Substitutions in a nanobody designed against a DUF465 domain protein

The target was a DUF465 domain-containing protein from Candidatus Bathyarchaeota archaeon.

Target sequence: MSALMAGDKRVEREYRRLLKERDRLVDELRDLKKRYEKGEMDEETYQRNRYDLERRIVEVMDRITQLKFLLGAG

Starting nanobody, numbered sequentially along the chain: QVQLQESGGGLVQAGGSLRLSCAASGRTSIINAVGWFRQAPGKEREFVTAIDLDGGSTNYADSVKGRFTISRDNAKNTAYLQMNSLKPEDTAVYYCAGRLVRLSGPENYYDYWGQGTQVTVSS

The predicted pose of the binder on its target:
């Protein structure tokens, strides 16, 4: 198998891993909001954790976009 | 942070038209859909319409099909709701909502909400 074929498999695996990571982060963010709405944390803690989770989602989405471009598929 | 702000609400006579705007700011790249919901006094919030930001697909509640049109301007990070042939039963607070990108899971769950804009349709 050529180096290009091996690189494609690695890119495909990382792409799938990032999709799962995105979904995990979204689930975590939704759980955070649910806990806050139930009164289980204060406003400052909620806003700080929300900001961090949103930042991490942006980072994952940027990488997903980069890998999607490399794979030539939408 | 993702922030959504509605505008364009007001008082209008039955049969009239209004155009609502939903301006998104902050980390908007994590949103893959914008929806409109409404809540009349004493009733539960209900879905009105949504647009998928990737493909532009739209979905409408039966009660508004043919009268309301959702659209977007990606350059302005703004979604619009054109409301025509308004009826008194359309009177409600209208909320813009944004949905996070997700591979799978509930498609009707919206993660970010505006503060709402009042639409009042007089008979």
């Amino acid at each position: 198998m050529s180096a290009l074929m091996a690189g494609d498999k690695r890119v495909e695996r990382e792409y799938r891993r990032l999709l799962k990571e995105r979904d995990r982060l979204v689930d975590e963010l939704r759980d955070l909001k649910k806990r806050y709405e139930k009164g289980e944390m204060d406003e400052e803690t909620y806003q700080r954790n929300r900001y961090d989770l949103e930042r991490r989602i942006v980072e994952v989405m940027d990488r997903i976009t980069q890998l999607k471009f490399l794979l030539g598929a939408g | 942070q993702v922030q959504l702000q509605e505008s364009g609400g007001g008082l209008v006579q039955a049969g009239g038209s209004l155009r609502l705007s939903c301006a998104a700011s902050g980390r908007t790249s994590i949103i893959n859909a914008v929806g409109w919901f409404r809540q009349a006094p004493g009733k539960e919030r209900e879905f009105v319409t949504a647009i998928d930001l990737d493909g532009g697909s739209t979905n409408y509640a039966d009660s508004v099909k043919g009268r309301f049109t959702i659209s977007r301007d990606n350059a302005k990070n703004t979604a619009y709701l054109q409301m025509n042939s308004l009826k008194p039963e359309d009177t409600a607070v209208y909320y813009c909502a944004g949905r996070l990108v997700r591979l799978s899971g509930p498609e009707n769950y919206y993660d970010y909400w505006g503060q709402g804009t009042q639409v009042t349709v007089s008979s």

All structures and changes in binding were predicted by computation, and none was confirmed by measurement.

1. The variant with Leu103→Phe and Tyr112→Val, both in CDR3, was predicted to perform worse than the template (the best design so far, here the starting nanobody). Binder Leu103 had only grazed target Asp23, whereas Tyr112 had packed against target Glu54 and hydrogen-bonded to it. Valine has neither the reach nor the hydroxyl for that role. The variant could not be placed reliably on the target, and either substitution may have been responsible.

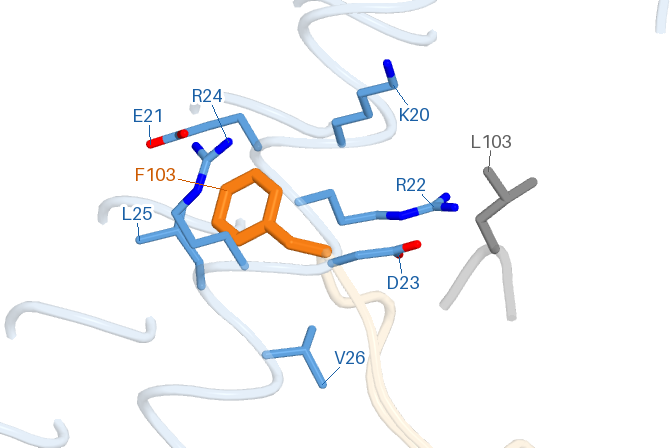
Leu103→Phe near target Arg22 and Asp23, overlaid on the template's pose, with the old side chain gray, the new one orange and target residues blue. The close-ups each come from a single predicted structure, whose polar contacts are dashed; the text follows the consensus of the predictions, so the two can differ.

2. With Tyr112→Ser alone, predicted affinity was lower than the template's. No dependable binding pose emerged. Serine retains a hydroxyl but holds it close to the backbone, which suggested that the contact with target Glu54 needed the length and packing surface of the tyrosine ring.

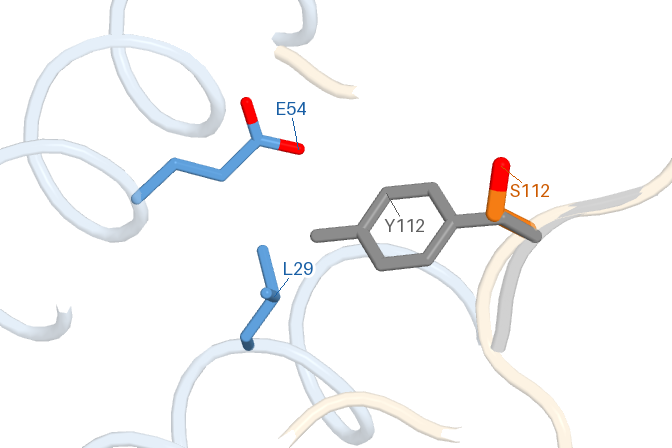
Tyr112→Ser overlaid on the template's pose, with target Leu29 and Glu54.

3. The CDR3 pair Ser104→Ala and Asp111→Ala was computed to be detrimental to binding. Binder Ser104 had made no persistent contact, but Asp111 had packed on target Arg30, formed a salt bridge with it and made a backbone hydrogen bond to target Lys33. The variant's pose was uncertain. Loss of the carboxylate facing this basic patch was the likelier cause, though it was not tested alone.

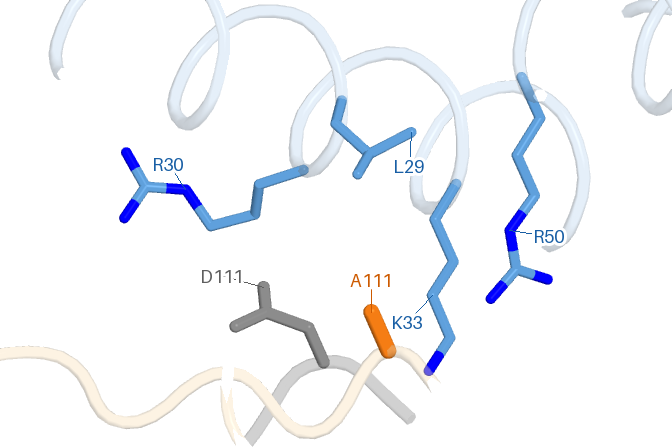
Asp111→Ala with target Leu29, Arg30, Lys33 and Arg50.

4. Combining Leu100→Phe with Ser104→Ala, both in CDR3, gave a predicted loss in affinity. Binder Leu100 had rested against target Val26 in a hydrophobic contact, while Ser104 had no lasting partner. Phenylalanine is also hydrophobic but is larger and more rigid, and the variant found no convincing position on the target.

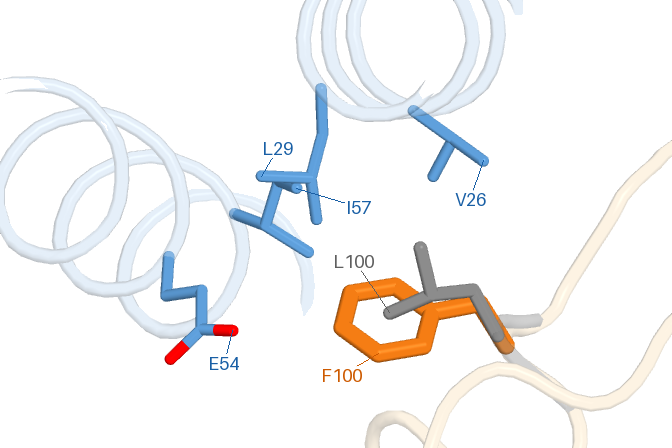
Leu100→Phe with target Val26, Leu29, Glu54 and Ile57.

5. Introducing Leu103→Met and Asp111→Ala brought a decline in modelled binding. Methionine put another long nonpolar chain where leucine had scarcely met target Asp23, and alanine removed the charge that had paired with target Arg30. With no trustworthy pose, the two effects could not be separated.

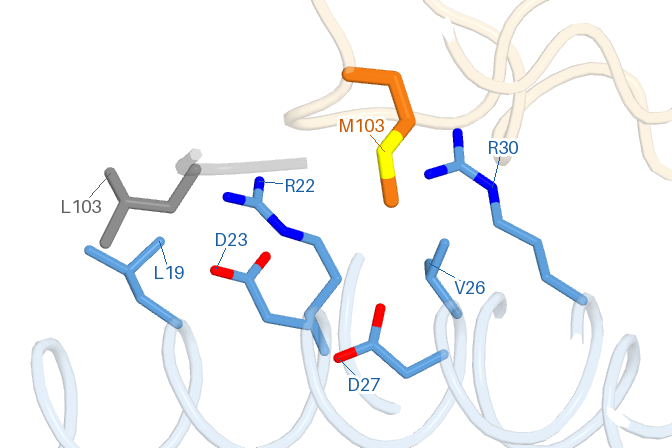
Leu103→Met overlaid on the template's pose, with target Leu19, Arg22 and Asp23.

6. Leu100→Phe on its own produced weaker predicted binding. The bound arrangement was again unresolved, so this substitution was enough to do harm without the change at binder position 104. The space beside target Val26 apparently suited a branched aliphatic chain better than an aromatic ring.

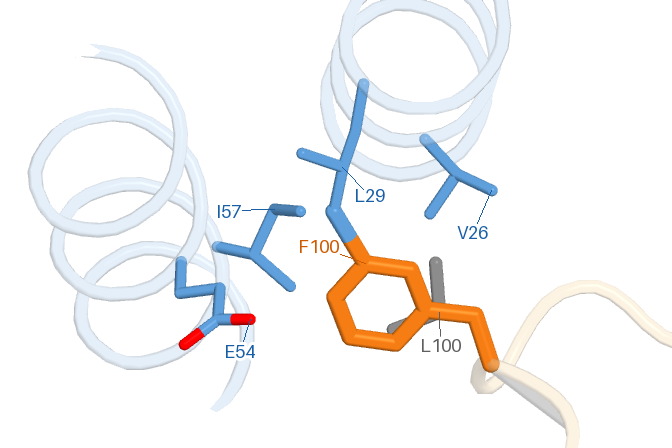
Leu100→Phe beside target Val26, with Leu29, Glu54 and Ile57 also drawn.

7. The variant with Gly55→Asp in CDR2 and Asp111→Ala in CDR3 performed worse than the template in the prediction. Binder Gly55 had no regular contact with the target, and the variant could not be positioned with confidence. Every variant lacking the Asp111 carboxylate had fared poorly, which pointed to its salt bridge with target Arg30, although each had also carried a second substitution.

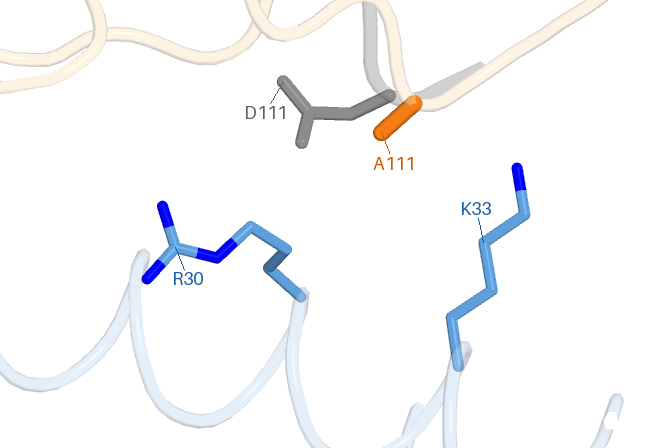
Asp111→Ala with target Arg30 and Lys33.

8. For Arg102→Phe in CDR3, the expected affinity was lower than the template's. Binder Arg102 had packed on target Asp23 and formed a salt bridge with Asp27, despite lying near the like charge of target Arg30. Phenylalanine offers those acidic residues no charge or hydrogen bond, and no reliable pose was obtained. The attraction to Asp27 seemed to outweigh any repulsion from Arg30.

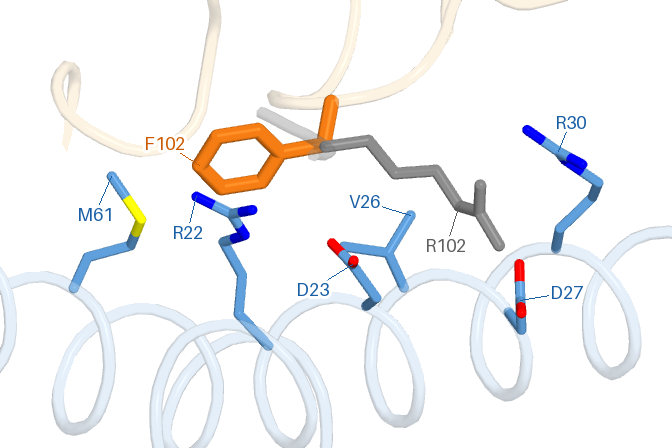
Arg102→Phe with target Asp23, Val26, Asp27 and Arg30.

9. Leu103→Ser was predicted to be strongly beneficial to binding. Where leucine had only brushed target Asp23, serine hydrogen-bonded to both Arg22 and Asp23 and added a backbone hydrogen bond to Asp23. The smaller residue probably let CDR3 settle closer to this charged stretch of helix. The variant became the template.

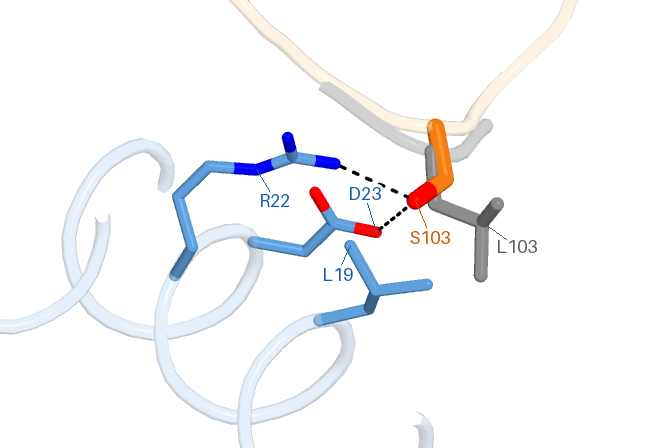
Leu103→Ser with target Leu19, Arg22 and Asp23.

10. Ser103→Arg gave a large loss in computed affinity. The backbone hydrogen bond to target Asp23 survived, but the other hydrogen bonds to Arg22 and Asp23 disappeared, as did packing between binder Tyr112 and target Arg50. Arginine formed no salt bridge with Asp23, and its bulk and its charge near target Arg22 may both have counted against it. Ser103 was retained.

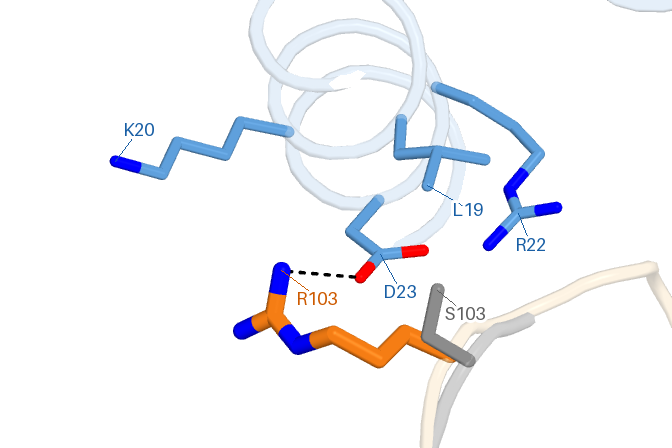
Ser103→Arg with target Leu19, Lys20, Arg22 and Asp23.

11. Introducing Arg27→Ser in CDR1 and Tyr109→Trp in CDR3 brought no appreciable shift in predicted binding. Binder Arg27 had hydrogen-bonded to target Tyr51, including its backbone, and packed on Tyr51, Glu54, Arg55 and Val58; serine merely skimmed Glu54 and Val58. Tryptophan kept the packing on target Arg30 and extended it to Lys34, while binder Arg102 gained contact with target Val26. Gains and losses may have cancelled, or neither substitution mattered much. Neither was carried forward.

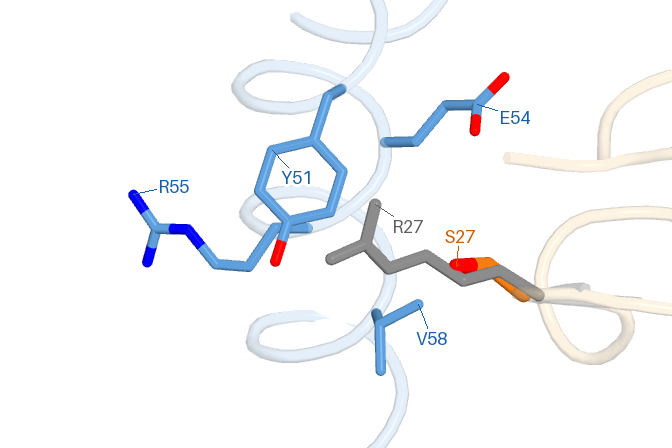
Arg27→Ser with target Tyr51, Glu54, Arg55 and Val58.

12. Together, Gly105→Ser and Tyr109→Glu in CDR3 produced tighter modelled binding. Binder Glu109 packed on target Arg30 as tyrosine had, and added a salt bridge to it. Arg102 also came to rest on target Val26. Ser105, like the glycine before it, made no consistent contact, but it could have shaped the loop, so the salt bridge could not be given sole credit. Both substitutions entered the template.

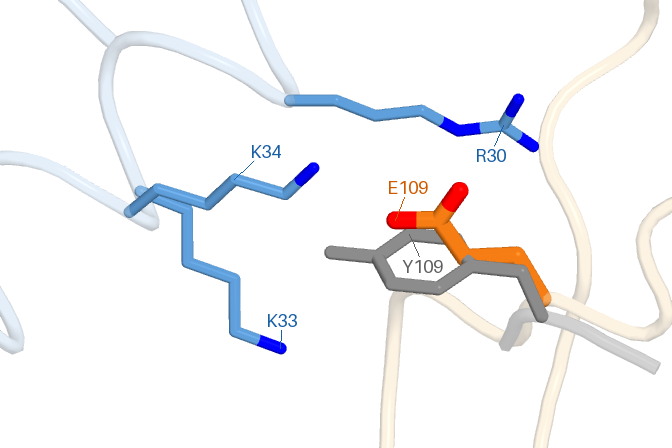
Tyr109→Glu with target Arg30, Lys33 and Lys34.

13. The Tyr110→Thr variant, altered in CDR3, was predicted to perform far worse than the template. Both residues made only marginal contact with target Lys33, and binder framework residue Gln1 even gained a backbone hydrogen bond to target Glu54. The contacts did not explain the loss. The aromatic ring may have supported the loop from within the nanobody, and it was kept.

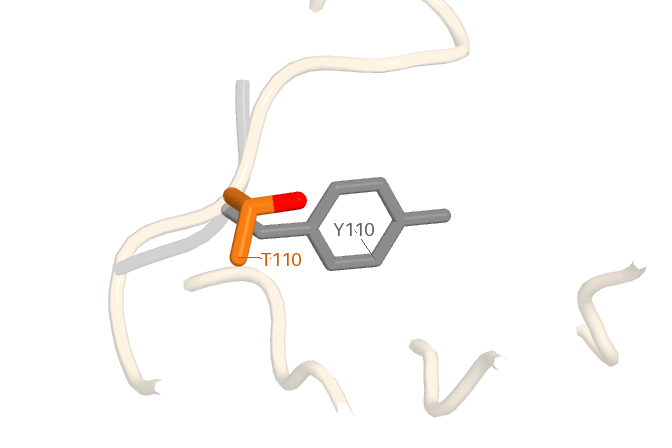
Tyr110→Thr, with no target residue near enough to be drawn.

14. With Arg27→Ser and Arg102→Asn, affinity appeared lower than the template's in the model. Binder Arg27, which in this template packed on target Arg55 and Val58, gave way to a serine that hardly reached Val58. Asn102 preserved the packing on target Asp23 and Val26 and removed the like charge near Arg30, but it lost the salt bridge to Asp27. Since Ser27 had been tolerated alongside Trp109, that bridge was the stronger suspect, though not a proven cause.

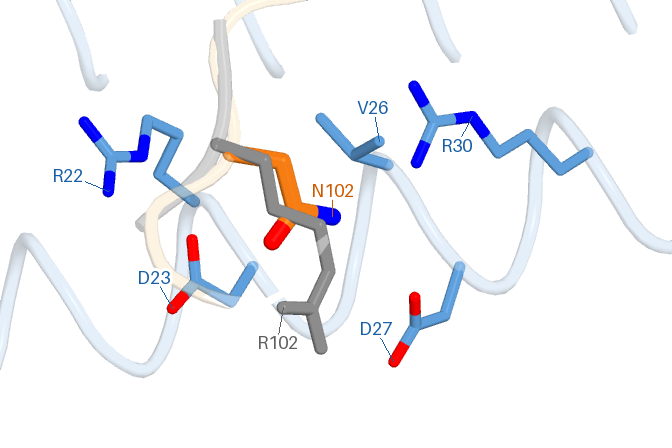
Arg102→Asn with target Asp23, Val26, Asp27 and Arg30.

15. The pair Ser103→Ala and Glu109→Gln was computed to be beneficial to binding. Binder Ala103 kept only the backbone hydrogen bond to target Asp23, and Gln109 kept the packing on target Arg30 without the salt bridge. These contacts did not account for the gain, but they suggested that neither the serine hydroxyl nor the glutamate charge had been essential. Small size at 103 and sufficient reach at 109 may have mattered more. Both substitutions were carried forward.

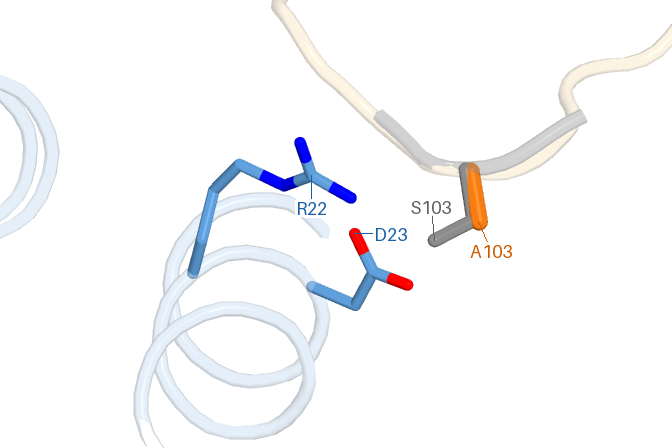
Ser103→Ala with target Arg22 and Asp23.

16. Combining Ala103→Asn with Gln109→Asp gave a large predicted loss in affinity. Binder Asn103 held the backbone hydrogen bond to target Asp23 but added no contact for its extra bulk. Asp109, one methylene shorter than glutamine, made only glancing contact with target Arg30 and formed no salt bridge despite its charge. The result fitted a need for compactness at 103 and length at 109, without distinguishing between them.

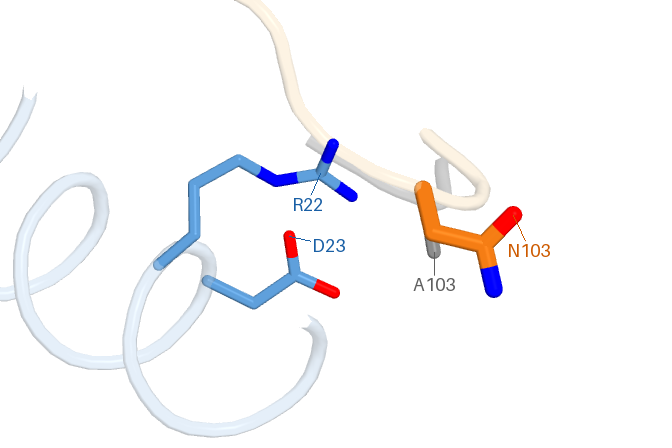
Ala103→Asn with target Arg22 and Asp23.

17. Introducing Arg99→Ser and Arg102→Pro in CDR3 brought a steep decline in expected binding. Binder Arg99 had been at the very edge of contact with target Arg30, whereas Arg102 had packed on Asp23 and Val26 and paired with Asp27. Proline removes that charge and restricts the backbone, so it may also have distorted the loop. No credible pose remained, and the share due to Ser99 was unknown.

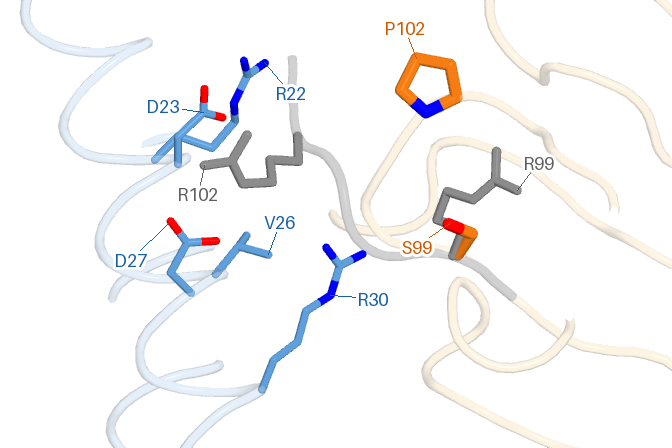
Arg102→Pro and Arg99→Ser overlaid on the template's pose, with target Asp23, Val26, Asp27 and Arg30.

18. Arg102→Phe with Gln109→Ala produced much weaker predicted binding. Phenylalanine could not replace the salt bridge to target Asp27, and alanine was probably too short to pack on target Arg30 as glutamine had. The model did not settle on a clear pose. Phe102 had already been unfavorable alone in the starting design, so the result said little about Ala109.

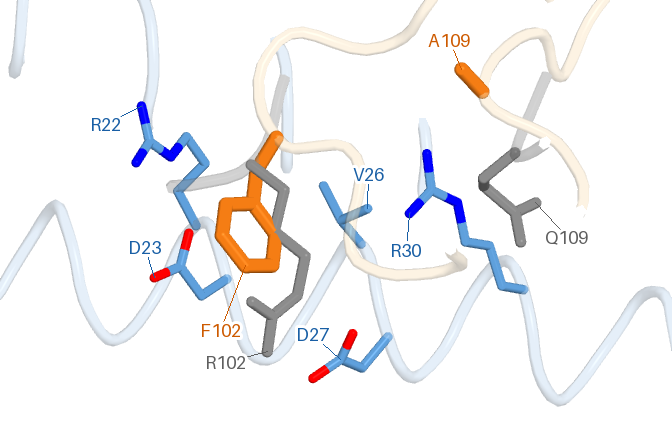
Arg102→Phe and Gln109→Ala with target Asp23, Val26, Asp27 and Arg30.

19. The variant with Arg27→Tyr and Arg102→Tyr was predicted to perform far worse than the template. Binder Tyr27 retained the packing on target Tyr51, Glu54, Arg55 and Val58 and a hydrogen bond to Tyr51, but lost the bond to that residue's backbone. Tyr102 packed on target Asp23, Val26 and Asp27, with a hydrogen bond to Asp27 in place of the salt bridge. Binder Val2 gained backbone hydrogen bonds to target Arg50 and Glu54, and packing on Glu54. These additions evidently did not compensate, and loss of the charge at 102 was again a plausible cause.

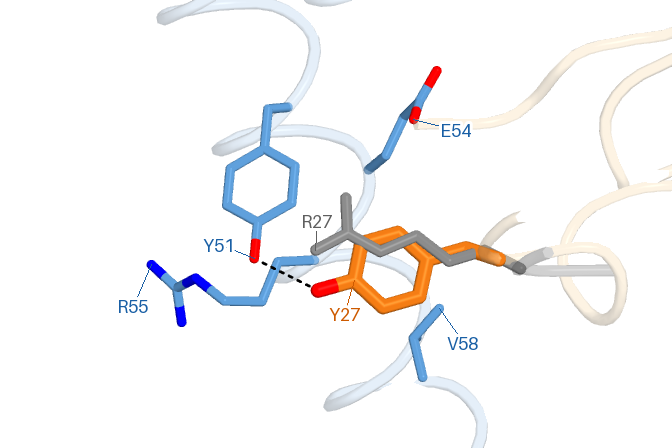
Arg27→Tyr with target Tyr51, Glu54, Arg55 and Val58.

The best design overall was variant 15, which carried Leu103→Ala, Gly105→Ser and Tyr109→Gln relative to the starting nanobody. It was predicted to bind far better than the start, with a confidently modelled interface in which binder Ser105 also hydrogen-bonded to target Arg30.

Final sequence: QVQLQESGGGLVQAGGSLRLSCAASGRTSIINAVGWFRQAPGKEREFVTAIDLDGGSTNYADSVKGRFTISRDNAKNTAYLQMNSLKPEDTAVYYCAGRLVRASSPENQYDYWGQGTQVTVSS

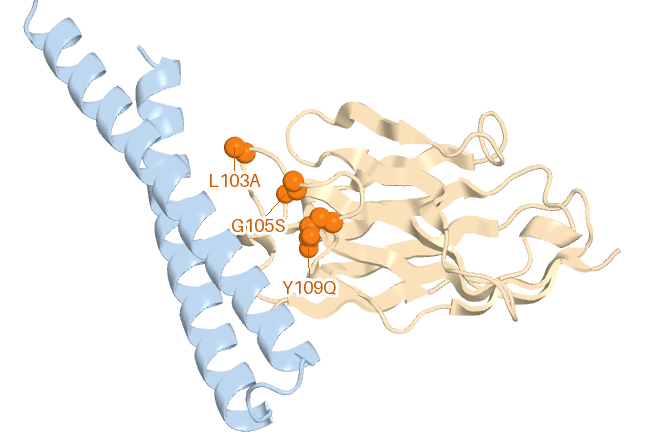
The whole final complex, with the target pale blue, the binder pale orange and the side chains that differ from the start shown as orange spheres.

On this helical target, the predictions favored a CDR3 that matched the charges flanking a hydrophobic patch. Binder Arg102 paired with target Asp27, Asp111 with Arg30, and Tyr112 supplied a ring and a hydroxyl to Glu54. Binder Leu100 covered target Val26 and Leu29. Val101 (on target Arg22 and Met61) and Ile30 (on Glu54, Ile57 and Val58) added aliphatic packing, though neither was varied. Binder Arg27 made extensive contact around target Tyr51, but its necessity was not established.

The clearest predicted gain came from a small residue at binder position 103, where serine or alanine accompanied a backbone hydrogen bond to target Asp23. Position 109 appeared to need a side chain long enough to pack on target Arg30, with charge optional, and the best design combined glutamine there with serine at 105. The predictions disfavored larger residues at 103, phenylalanine at 100, serine or valine at 112 and, on the evidence of paired substitutions, short residues at 109 and alanine at 111. They also disfavored every uncharged replacement tried for Arg102, and threonine in place of Tyr110, even though that tyrosine hardly met the target.